# Side-chain recognition between a nanobody and KhpA

The target, the RNA-binding protein KhpA: MANEVSDKGFLEYIVKALVDHPEDVKIDRKVDEMGVLLSLKVNPEDMGQIIGKGGATARAIRSLVRIIGLKNHARVNLKIEEPGKSPSAQETQKKEASSSKDEELENLKI

The starting nanobody (VHH): EVQLLESGGGEVQPGGSLRLSCAASGFTVGSVDMSWYRQAPGKQREWVSTIEDDGDTEYAESVKGRFTISRDNAKNTLYLQMSSLRAEDTAVYYCATRAPASPDNPDDIRPYWGQGTLVTVKP

Computed backbone of the complex, before any changes:
């Protein structure tokens, strides 16, 4: 059975088709007591394409991934990772890094 | 730290209604997906409903049309309005989320559960 191929593979396929740097697409798949978490990292230059106007693209991707999960009897959540710099990187340029809703992407507290 | 505390459970007759609350601390309710699960005696825990950070809601087929998930960001509280309750809805209800374990490590996303609140629907 190709359950991992179903959700992770589907996400990988469509994201690589949407971005300009498909070689930078990384997807981490974690299973816990709440279901499957897919964590997506893309090249920072591709974030706008993945999010889309008003978040429309991201919402569509999340909806499709959720449907795939339901076919496999699993809750599949998508987290789009912020293209943060290395752990030390947020100091100098912290003010410029607010391109999108960190809160809506589950990246930050508060 | 992340904490979730459910309340509002109790005993109700078939057809009755209850509203469950989940008070959250250590994170902002509107910034993450929030879920309700339940575990009936002798059964595995099952998903009930989710409200996403953007406000979209989803429901398990068994509760669709009878339960409504909502949140109050000002009170940092998640709700589950249950109506038309049936004996098979008897369970311990848990609120749950994934959130960073620490503000210092925002990439360390972990699942968190409340202690649960018991809903008993008399047969």
């Amino acid at each position: 059975m190709a359950n991992e191929v179903s959700d992770k593979g589907f996400l990988e396929y469509i994201v690589k088709a949407l971005v300009d740097h498909p070689e930078d697409v990384k997807i981490d798949r974690k299973v816990d007591e709440m279901g499957v978490l897919l964590s997506l990292k893309v090249n920072p230059e591709d974030m706008g394409q993945i999010i889309g106007k008003g978040g429309a693209t991201a919402r569509a991707i999340r909806s499709l991934v959720r449907i795939i999960g339901l076919k496999n009897h699993a809750r599949v959540n998508l987290k789009i990772e912020e293209p943060g710099k290395s752990p030390s990187a947020q100091e100098t340029q912290k003010k410029e890094a607010s391109s999108s809703k960190d809160e809506e992407l589950e990246n930050l507290k508060i | 730290e992340v904490q979730l505390l459910e309340s509002g459970g109790g005993e109700v007759q078939p057809g009755g209604s209850l509203r469950l609350s989940c008070a959250a601390s250590g994170f902002t309710v509107g910034s993450v997906d929030m879920s309700w699960y339940r575990q009936a005696p002798g059964k595995q825990r099952e998903w009930v409903s989710t409200i996403e950070d953007d406000g979209d809601t989803e429901y398990a087929e068994s509760v669709k049309g009878r339960f409504t998930i909502s949140r109050d960001n000002a009170k940092n509280t998640l709700y589950l309005q249950m109506s038309s309750l049936r004996a098979e809805d008897t369970a311990v209800y848990y609120c749950a989320t994934r959130a960073p374990a620490s503000p210092d490590n925002p990439d360390d996303i972990r699942p968190y559960w409340g202690q649960g609140t018991l809903v008993t629907v008399k047969p």

Residues are numbered sequentially along each chain, without an antibody numbering scheme. All structures and binding effects described here were computed, and none was measured.

The starting site on KhpA combined an acidic loop, bearing Asp32, Glu33 and the hydrophobic Met34, with strand residues Leu37 and Lys79 and a basic pair, Arg66 and Arg75. The binder surrounded Met34 with framework residues Tyr37 and Trp113 and CDR3 residues Ala96, Arg98 and Pro111. Its Arg98 also formed a salt bridge with target Asp32, while its CDR2 glutamates faced the basic pair.

Each trial made one or more swaps in the template, the best binder up to that point.

## Trial 1

Asp56→Trp was expected to enhance affinity. The CDR2 aspartate had made no steady contact, whereas tryptophan lay against target Arg59. An indole can stack with a guanidinium group or cover the aliphatic stem of arginine, which may explain the gain. The binder shifted, and its Tyr37 lost a hydrogen bond to the backbone of target Met34. This variant became the template.

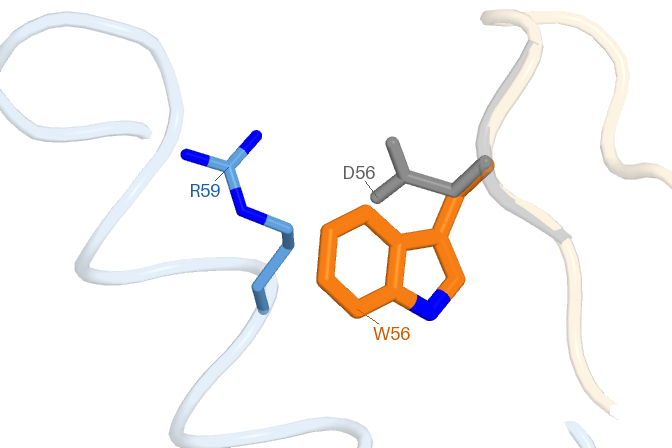
Asp56→Trp beside target Arg59, with the old side chain in gray overlaid on the new pose, the new one in orange and the target in blue. Each close-up shows one of several predicted models, with close polar atoms joined by dashes; the description keeps to bonds found in a majority of the models.

## Trial 2

Glu52→Tyr + Arg98→Trp + Ile109→Glu ranked far lower. In the template, binder Glu52 now paired with target Arg62, and binder Arg98 bridged to target Asp32 while resting on Met34 and Leu37. The variant could not be placed reliably. Removing both salt bridges was a plausible cause, although the swaps could not be judged separately.

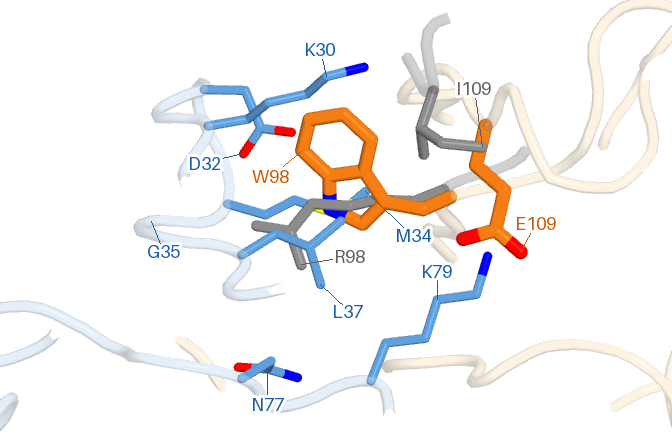
Arg98→Trp and Ile109→Glu, overlaid on the earlier pose near target Asp32, Met34, Leu37 and Lys79.

## Trial 3

Thr28→Trp + Glu58→Trp underperformed in silico. Binder Thr28, in CDR1, had no steady partner, but Glu58 in CDR2 had formed salt bridges with target Arg66 and Arg75. No dependable pose emerged. Tryptophan could not supply the negative charge suited to these arginines, which may have contributed.

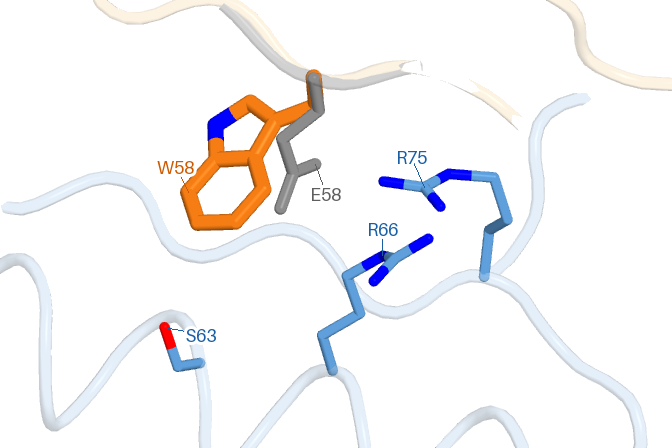
Glu58→Trp, overlaid on the earlier pose near target Ser63, Arg66 and Arg75.

## Trial 4

With Thr28→Arg + Tyr59→Arg + Ala96→Lys, the nanobody was far less likely to bind, by the model. Of the replaced residues, only Ala96 had reached the target, grazing Met34. A long, charged lysine might have crowded that methionine, and added positive charge might have opposed the basic site, but the pose was too uncertain to tell.

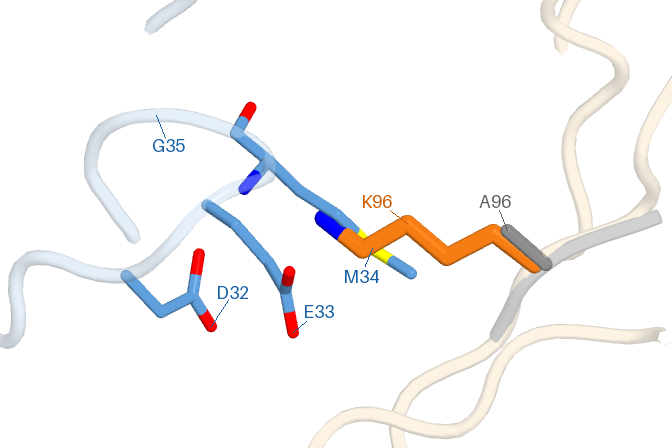
Ala96→Lys, set on the earlier pose beside target Asp32, Glu33, Met34 and Gly35.

## Trial 5

Pro106→Asp + Ile109→Glu was inferior by the score. In CDR3, Pro106 had made no steady contact, and Ile109 had brushed target Lys30, Leu37 and Lys79. Despite the nearby lysines, the more acidic loop found no reliable placement. Losing proline's rigidity or isoleucine's nonpolar surface may have outweighed any attraction.

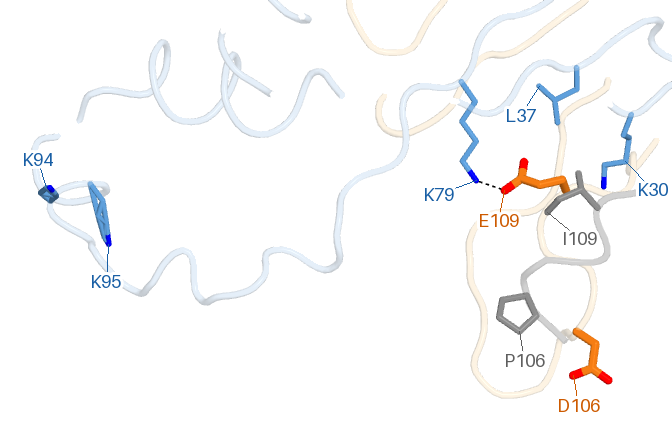
Pro106→Asp and Ile109→Glu, with target residues including Lys30, Leu37 and Lys79.

## Trial 6

Tyr112→Asn ranked about level with the template, which was retained. This CDR3 position gave up a marginal contact with target Met34. As the pose moved, binder Tyr37 regained its hydrogen bond to the Met34 backbone, while binder Glu52 stopped packing against target Arg62. The ring at 112 appeared dispensable.

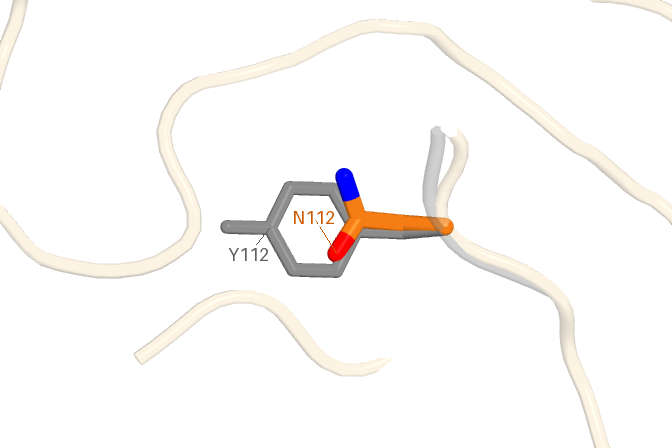
Tyr112→Asn, with the old binder overlaid on the new pose and no target residue near enough to draw.

## Trial 7

Trp56→Asp + Glu58→Asp + Pro103→Asp was expected to reduce affinity. In the shifted pose, binder Asp56 formed a salt bridge with target Arg59, but Asp58 kept only target Arg66 and lost Arg75. Binder position 103 stayed out of contact, and Glu52 lost its packing against target Arg62. Aspartate, a methylene shorter than glutamate, may have been unable to span Arg66 and Arg75, though removing Trp56 could also have mattered.

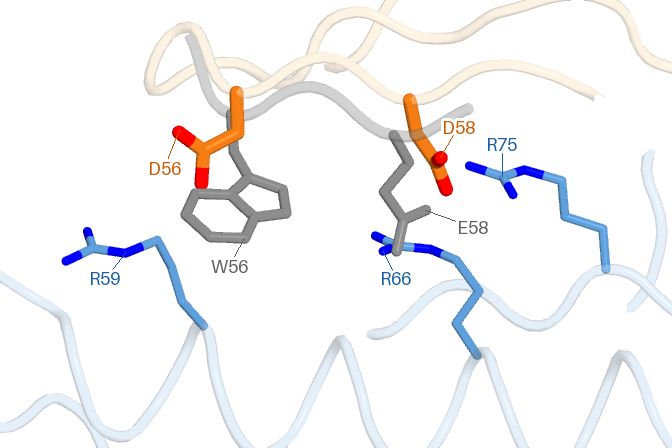
Trp56→Asp and Glu58→Asp, with target Arg59, Arg66 and Arg75.

## Trial 8

The single swap Asp108→Ile ranked lower. The CDR3 aspartate had only skimmed target Lys30, yet its replacement left no trustworthy pose. So light a contact hardly explained the result; longer-range attraction or an effect on loop shape may have been involved.

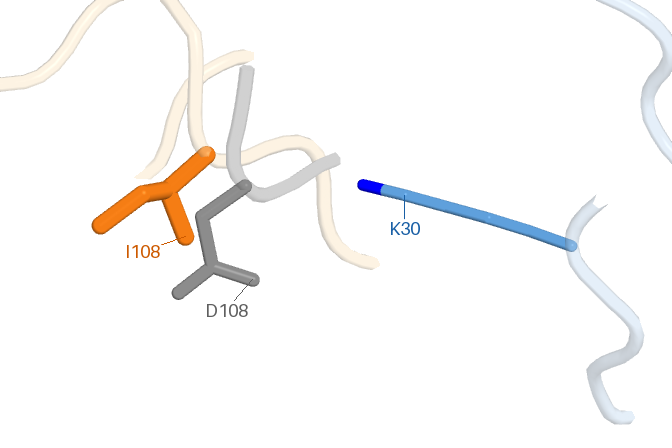
Asp108→Ile, overlaid on the earlier pose beside target Lys30.

## Trial 9

Trp56→Tyr + Ile109→Leu performed about as well as the template in silico and was not carried forward. The pose shifted, with binder Tyr56 still against target Arg59 and binder Leu109 settled on target Leu37 and Lys79. Both positions seemed to tolerate swaps that preserved their aromatic or aliphatic character.

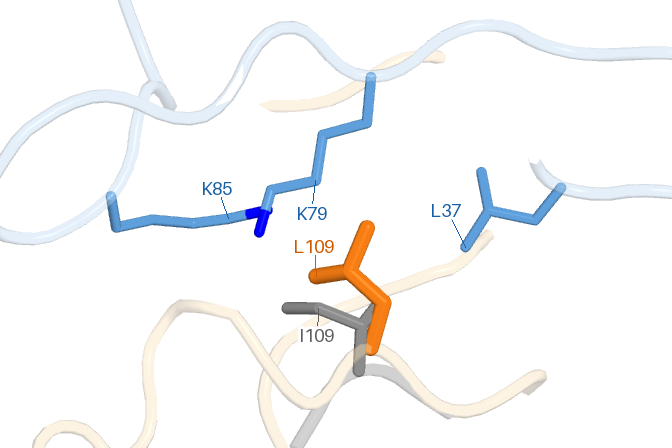
Ile109→Leu near target Leu37, Lys79 and Lys85, with the old binder overlaid on the new pose.

## Trial 10

Asp33→Glu + Arg98→Glu + Pro100→Arg was far inferior by the score. Binder Asp33 and Pro100 had lacked steady contacts, whereas Arg98 had paired with target Asp32. Reversing that charge probably replaced attraction with repulsion, but the accompanying swaps and an unresolved pose left this unproven.

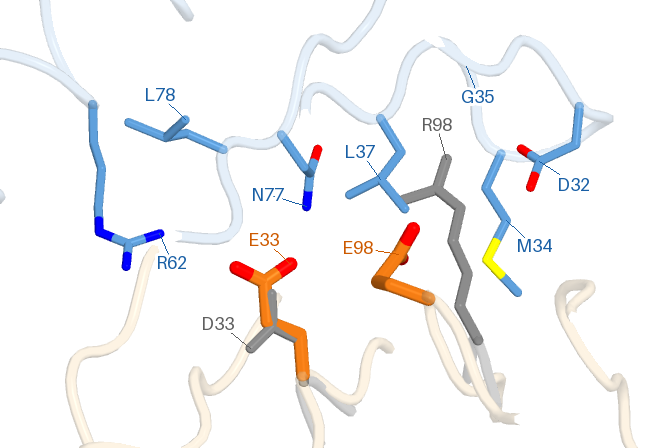
Arg98→Glu and Asp33→Glu, set on the earlier pose near target Asp32, Met34, Arg62 and Asn77.

## Trial 11

Thr97→Pro + Asp107→Ser + Ile109→Gln, all in CDR3, underperformed by a wide margin in silico. Binder Thr97 had lightly touched target Met34, Asp107 had made a backbone hydrogen bond with target Lys30, and Ile109 had grazed target Leu37 and nearby lysines. The new complex was poorly defined. Proline might have distorted the base of the loop, and glutamine might have suited Leu37 less well.

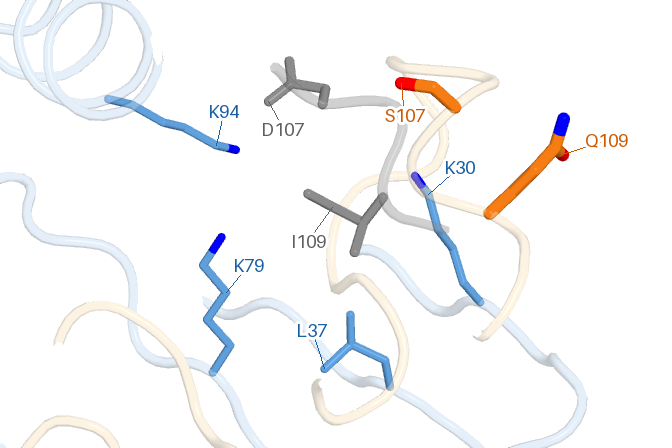
Asp107→Ser and Ile109→Gln, overlaid on the earlier pose near target Lys30, Leu37 and Lys79.

## Trial 12

Thr97→Ala + Asp104→Tyr + Pro111→Ala made binding less likely, by the model. Binder Pro111 had rested against target Asp32, Glu33 and Met34, while Thr97 had made only slight contact and Asp104 none that persisted. The smaller alanines may have left that target loop less well covered, although no reliable pose was available to confirm it.

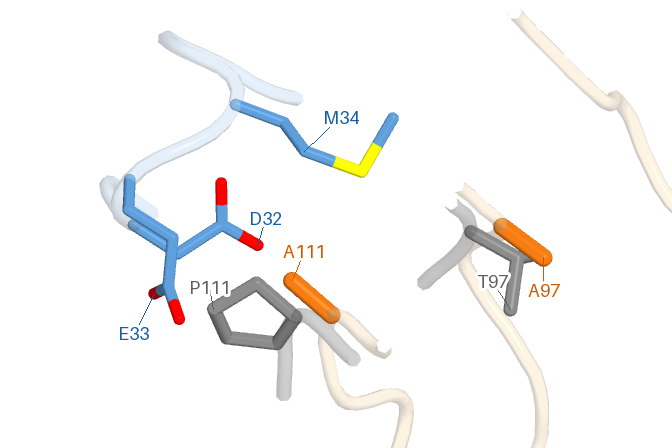
Thr97→Ala and Pro111→Ala beside target Asp32, Glu33 and Met34.

## Trial 13

Asp33→Leu + Tyr59→Ser + Asp104→Asn was expected to leave affinity about unchanged. In a shifted pose, Leu33 of CDR1 met target Asn77, while binder positions 59 and 104 still lacked steady partners. The added contact brought no evident net benefit, and the template stayed.

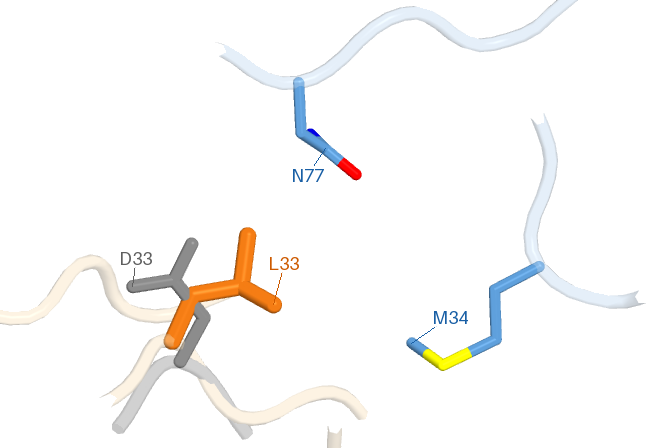
Asp33→Leu, with target Met34 and Asn77.

## Trial 14

Ser31→Asp + Glu52→Tyr + Thr97→Ile ranked higher and became the template. Binder position 52 gave up its salt bridge with target Arg62, but tyrosine kept the packing and added hydrogen bonds to target Arg75 and Asn77. Binder Asp31 made no steady contact, and Ile97 only grazed target Met34.

As the pose shifted, binder Tyr37 recovered its bond to the Met34 backbone, Trp47 met target Arg66, and Thr50 hydrogen-bonded to target Arg75. A ring tipped with a hydroxyl plausibly suited this polar surface, but the gain belonged to the swaps jointly. Tyr52 had also appeared in trial 2, suggesting that its companions there were responsible for that decline.

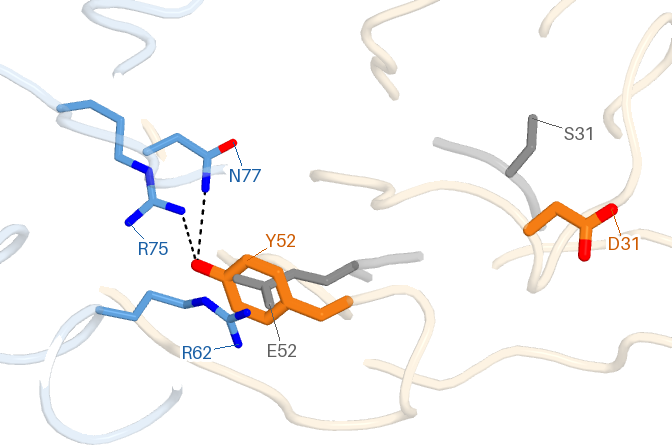
Glu52→Tyr and Ser31→Asp, with target Arg62, Arg75 and Asn77.

## Trial 15

Tyr52→Gln + Arg98→Gln was inferior to the new template by the score. Binder Gln52 packed against and hydrogen-bonded to target Arg62, but lacked tyrosine's bonds to Arg75 and Asn77. Binder Gln98 still covered target Met34 and Leu37, yet lost the bond to Asn77 and held Asp32 by a hydrogen bond instead of a salt bridge. These losses apparently outweighed new packing between binder Ile109 and target Leu37 in the altered pose.

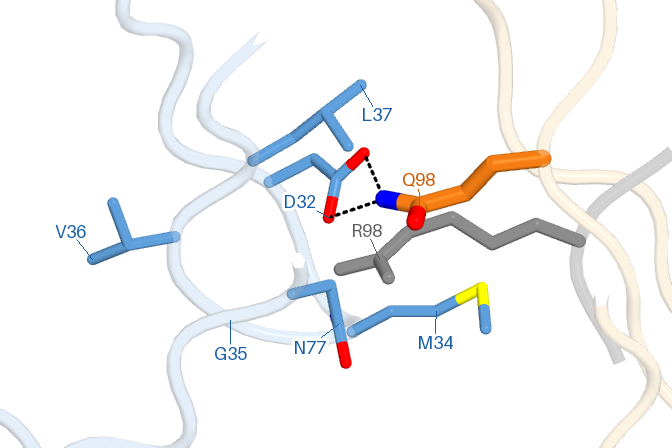
Arg98→Gln among target Asp32, Met34, Leu37 and Asn77.

## Trial 16

Tyr52→Phe + Arg98→Phe was expected to reduce affinity sharply. The swaps removed the hydroxyl and guanidinium groups, whose residues had bonded to target Asp32, Arg75 and Asn77. No convincing pose remained, suggesting that nonpolar rings could not replace the polar groups at both positions together.

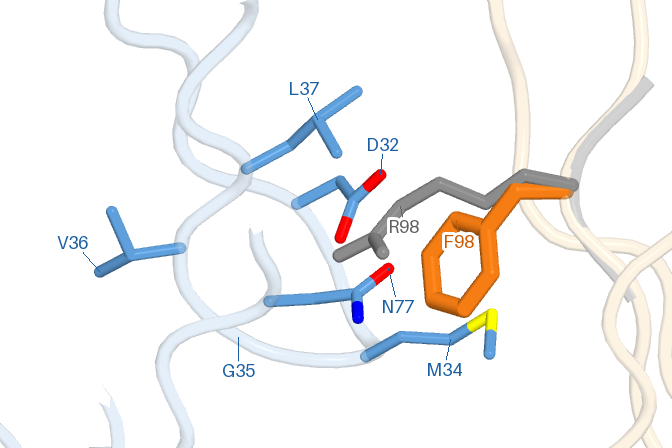
Arg98→Phe, overlaid on the earlier pose near target Asp32, Met34, Leu37 and Asn77.

## Trial 17

Tyr52→Met + Asp53→Ile + Arg98→Leu ranked far below the template. Binder Asp53 had made no steady contact, but the other swaps again removed the partners of target Asp32, Arg75 and Asn77. The variant could not be positioned with confidence. Aliphatic side chains seemed no better able than phenyl rings to make up for those bonds.

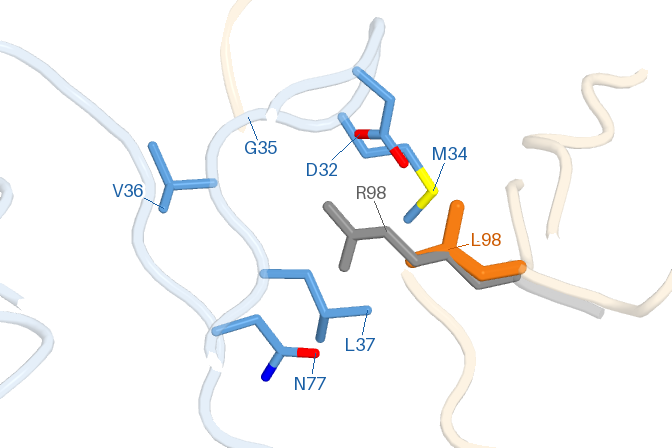
Arg98→Leu, set on the earlier pose near target Asp32, Met34, Leu37 and Asn77.

## Trial 18

Arg98→His + Ala99→Leu outperformed the template in silico and was kept. Binder His98 hydrogen-bonded to target Asp32 and lay against Met34, Leu37 and Asn77. Binder Leu99 reached target Pro87, Ser88 and Ala89, where alanine had made no steady contact.

The pose moved, bringing binder Val2 against target Ala89, joining the backbones of binder Pro100 and Ala89 by a hydrogen bond, and pairing binder Asp107 with target Lys41. Histidine may have preserved enough of arginine's role while leucine extended the interface, but neither swap was tested alone.

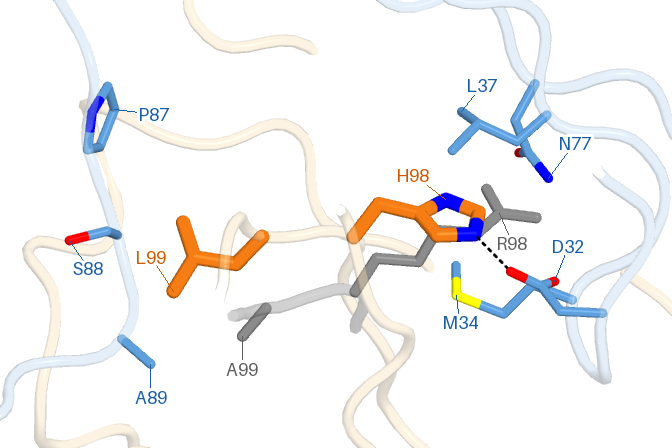
Arg98→His and Ala99→Leu, with target Asp32, Met34, Leu37, Asn77 and Pro87 to Ala89.

## The resulting design

The best design overall came from trial 18: EVQLLESGGGEVQPGGSLRLSCAASGFTVGDVDMSWYRQAPGKQREWVSTIYDDGWTEYAESVKGRFTISRDNAKNTLYLQMSSLRAEDTAVYYCAIHLPASPDNPDDIRPYWGQGTLVTVKP

It carried Ser31→Asp + Glu52→Tyr + Asp56→Trp + Thr97→Ile + Arg98→His + Ala99→Leu and ranked far higher than the start. Its interface was predicted with moderate confidence.

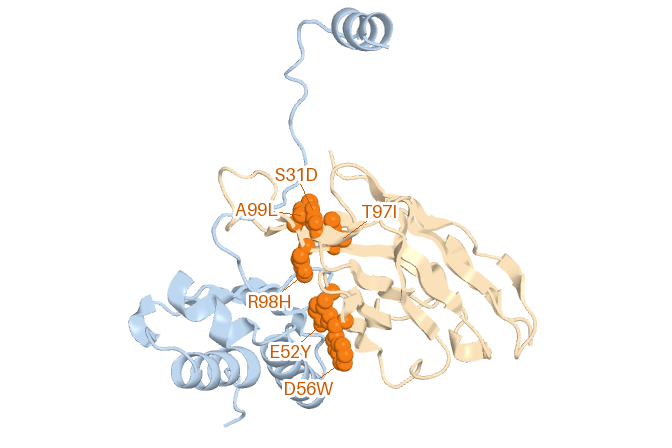
The whole final complex, with the target in pale blue, the binder in pale orange and side chains that differ from the start as orange spheres.

## What the predictions favored

The predictions favored a binder that enclosed target Met34 with Tyr37, Ala96, Pro111, Trp113 and residue 98. The preferred designs had arginine or histidine at 98, combining packing with a polar bond to target Asp32. That combination was no guarantee, since the glutamine variant had it and ranked lower. Alongside His98, Leu99 reached the target's Pro87 to Ala89 loop, and an aliphatic residue at binder position 109 suited target Leu37 and Lys79.

Against the target's arginines, the favored surface mixed rings with acids: binder Trp56, or possibly tyrosine, and Asp54 at target Arg59, binder Tyr52 at Arg62, and binder Trp47 and Glu58 at Arg66 and Arg75. Tyr52 kept its packing in the final pose but not its hydrogen bonds. Binder Asp53 and Asp107 remained close to like charges, target Glu82 and Glu81 respectively.

The predictions disfavored variants with acidic or largely nonpolar residues at binder position 98, replacements for Glu58, polar residues at 109, or Lys96, Pro97 or Ala111 beside target Met34. Those cautions rested on combined swaps; only Asp108→Ile was shown to lower the ranking by itself.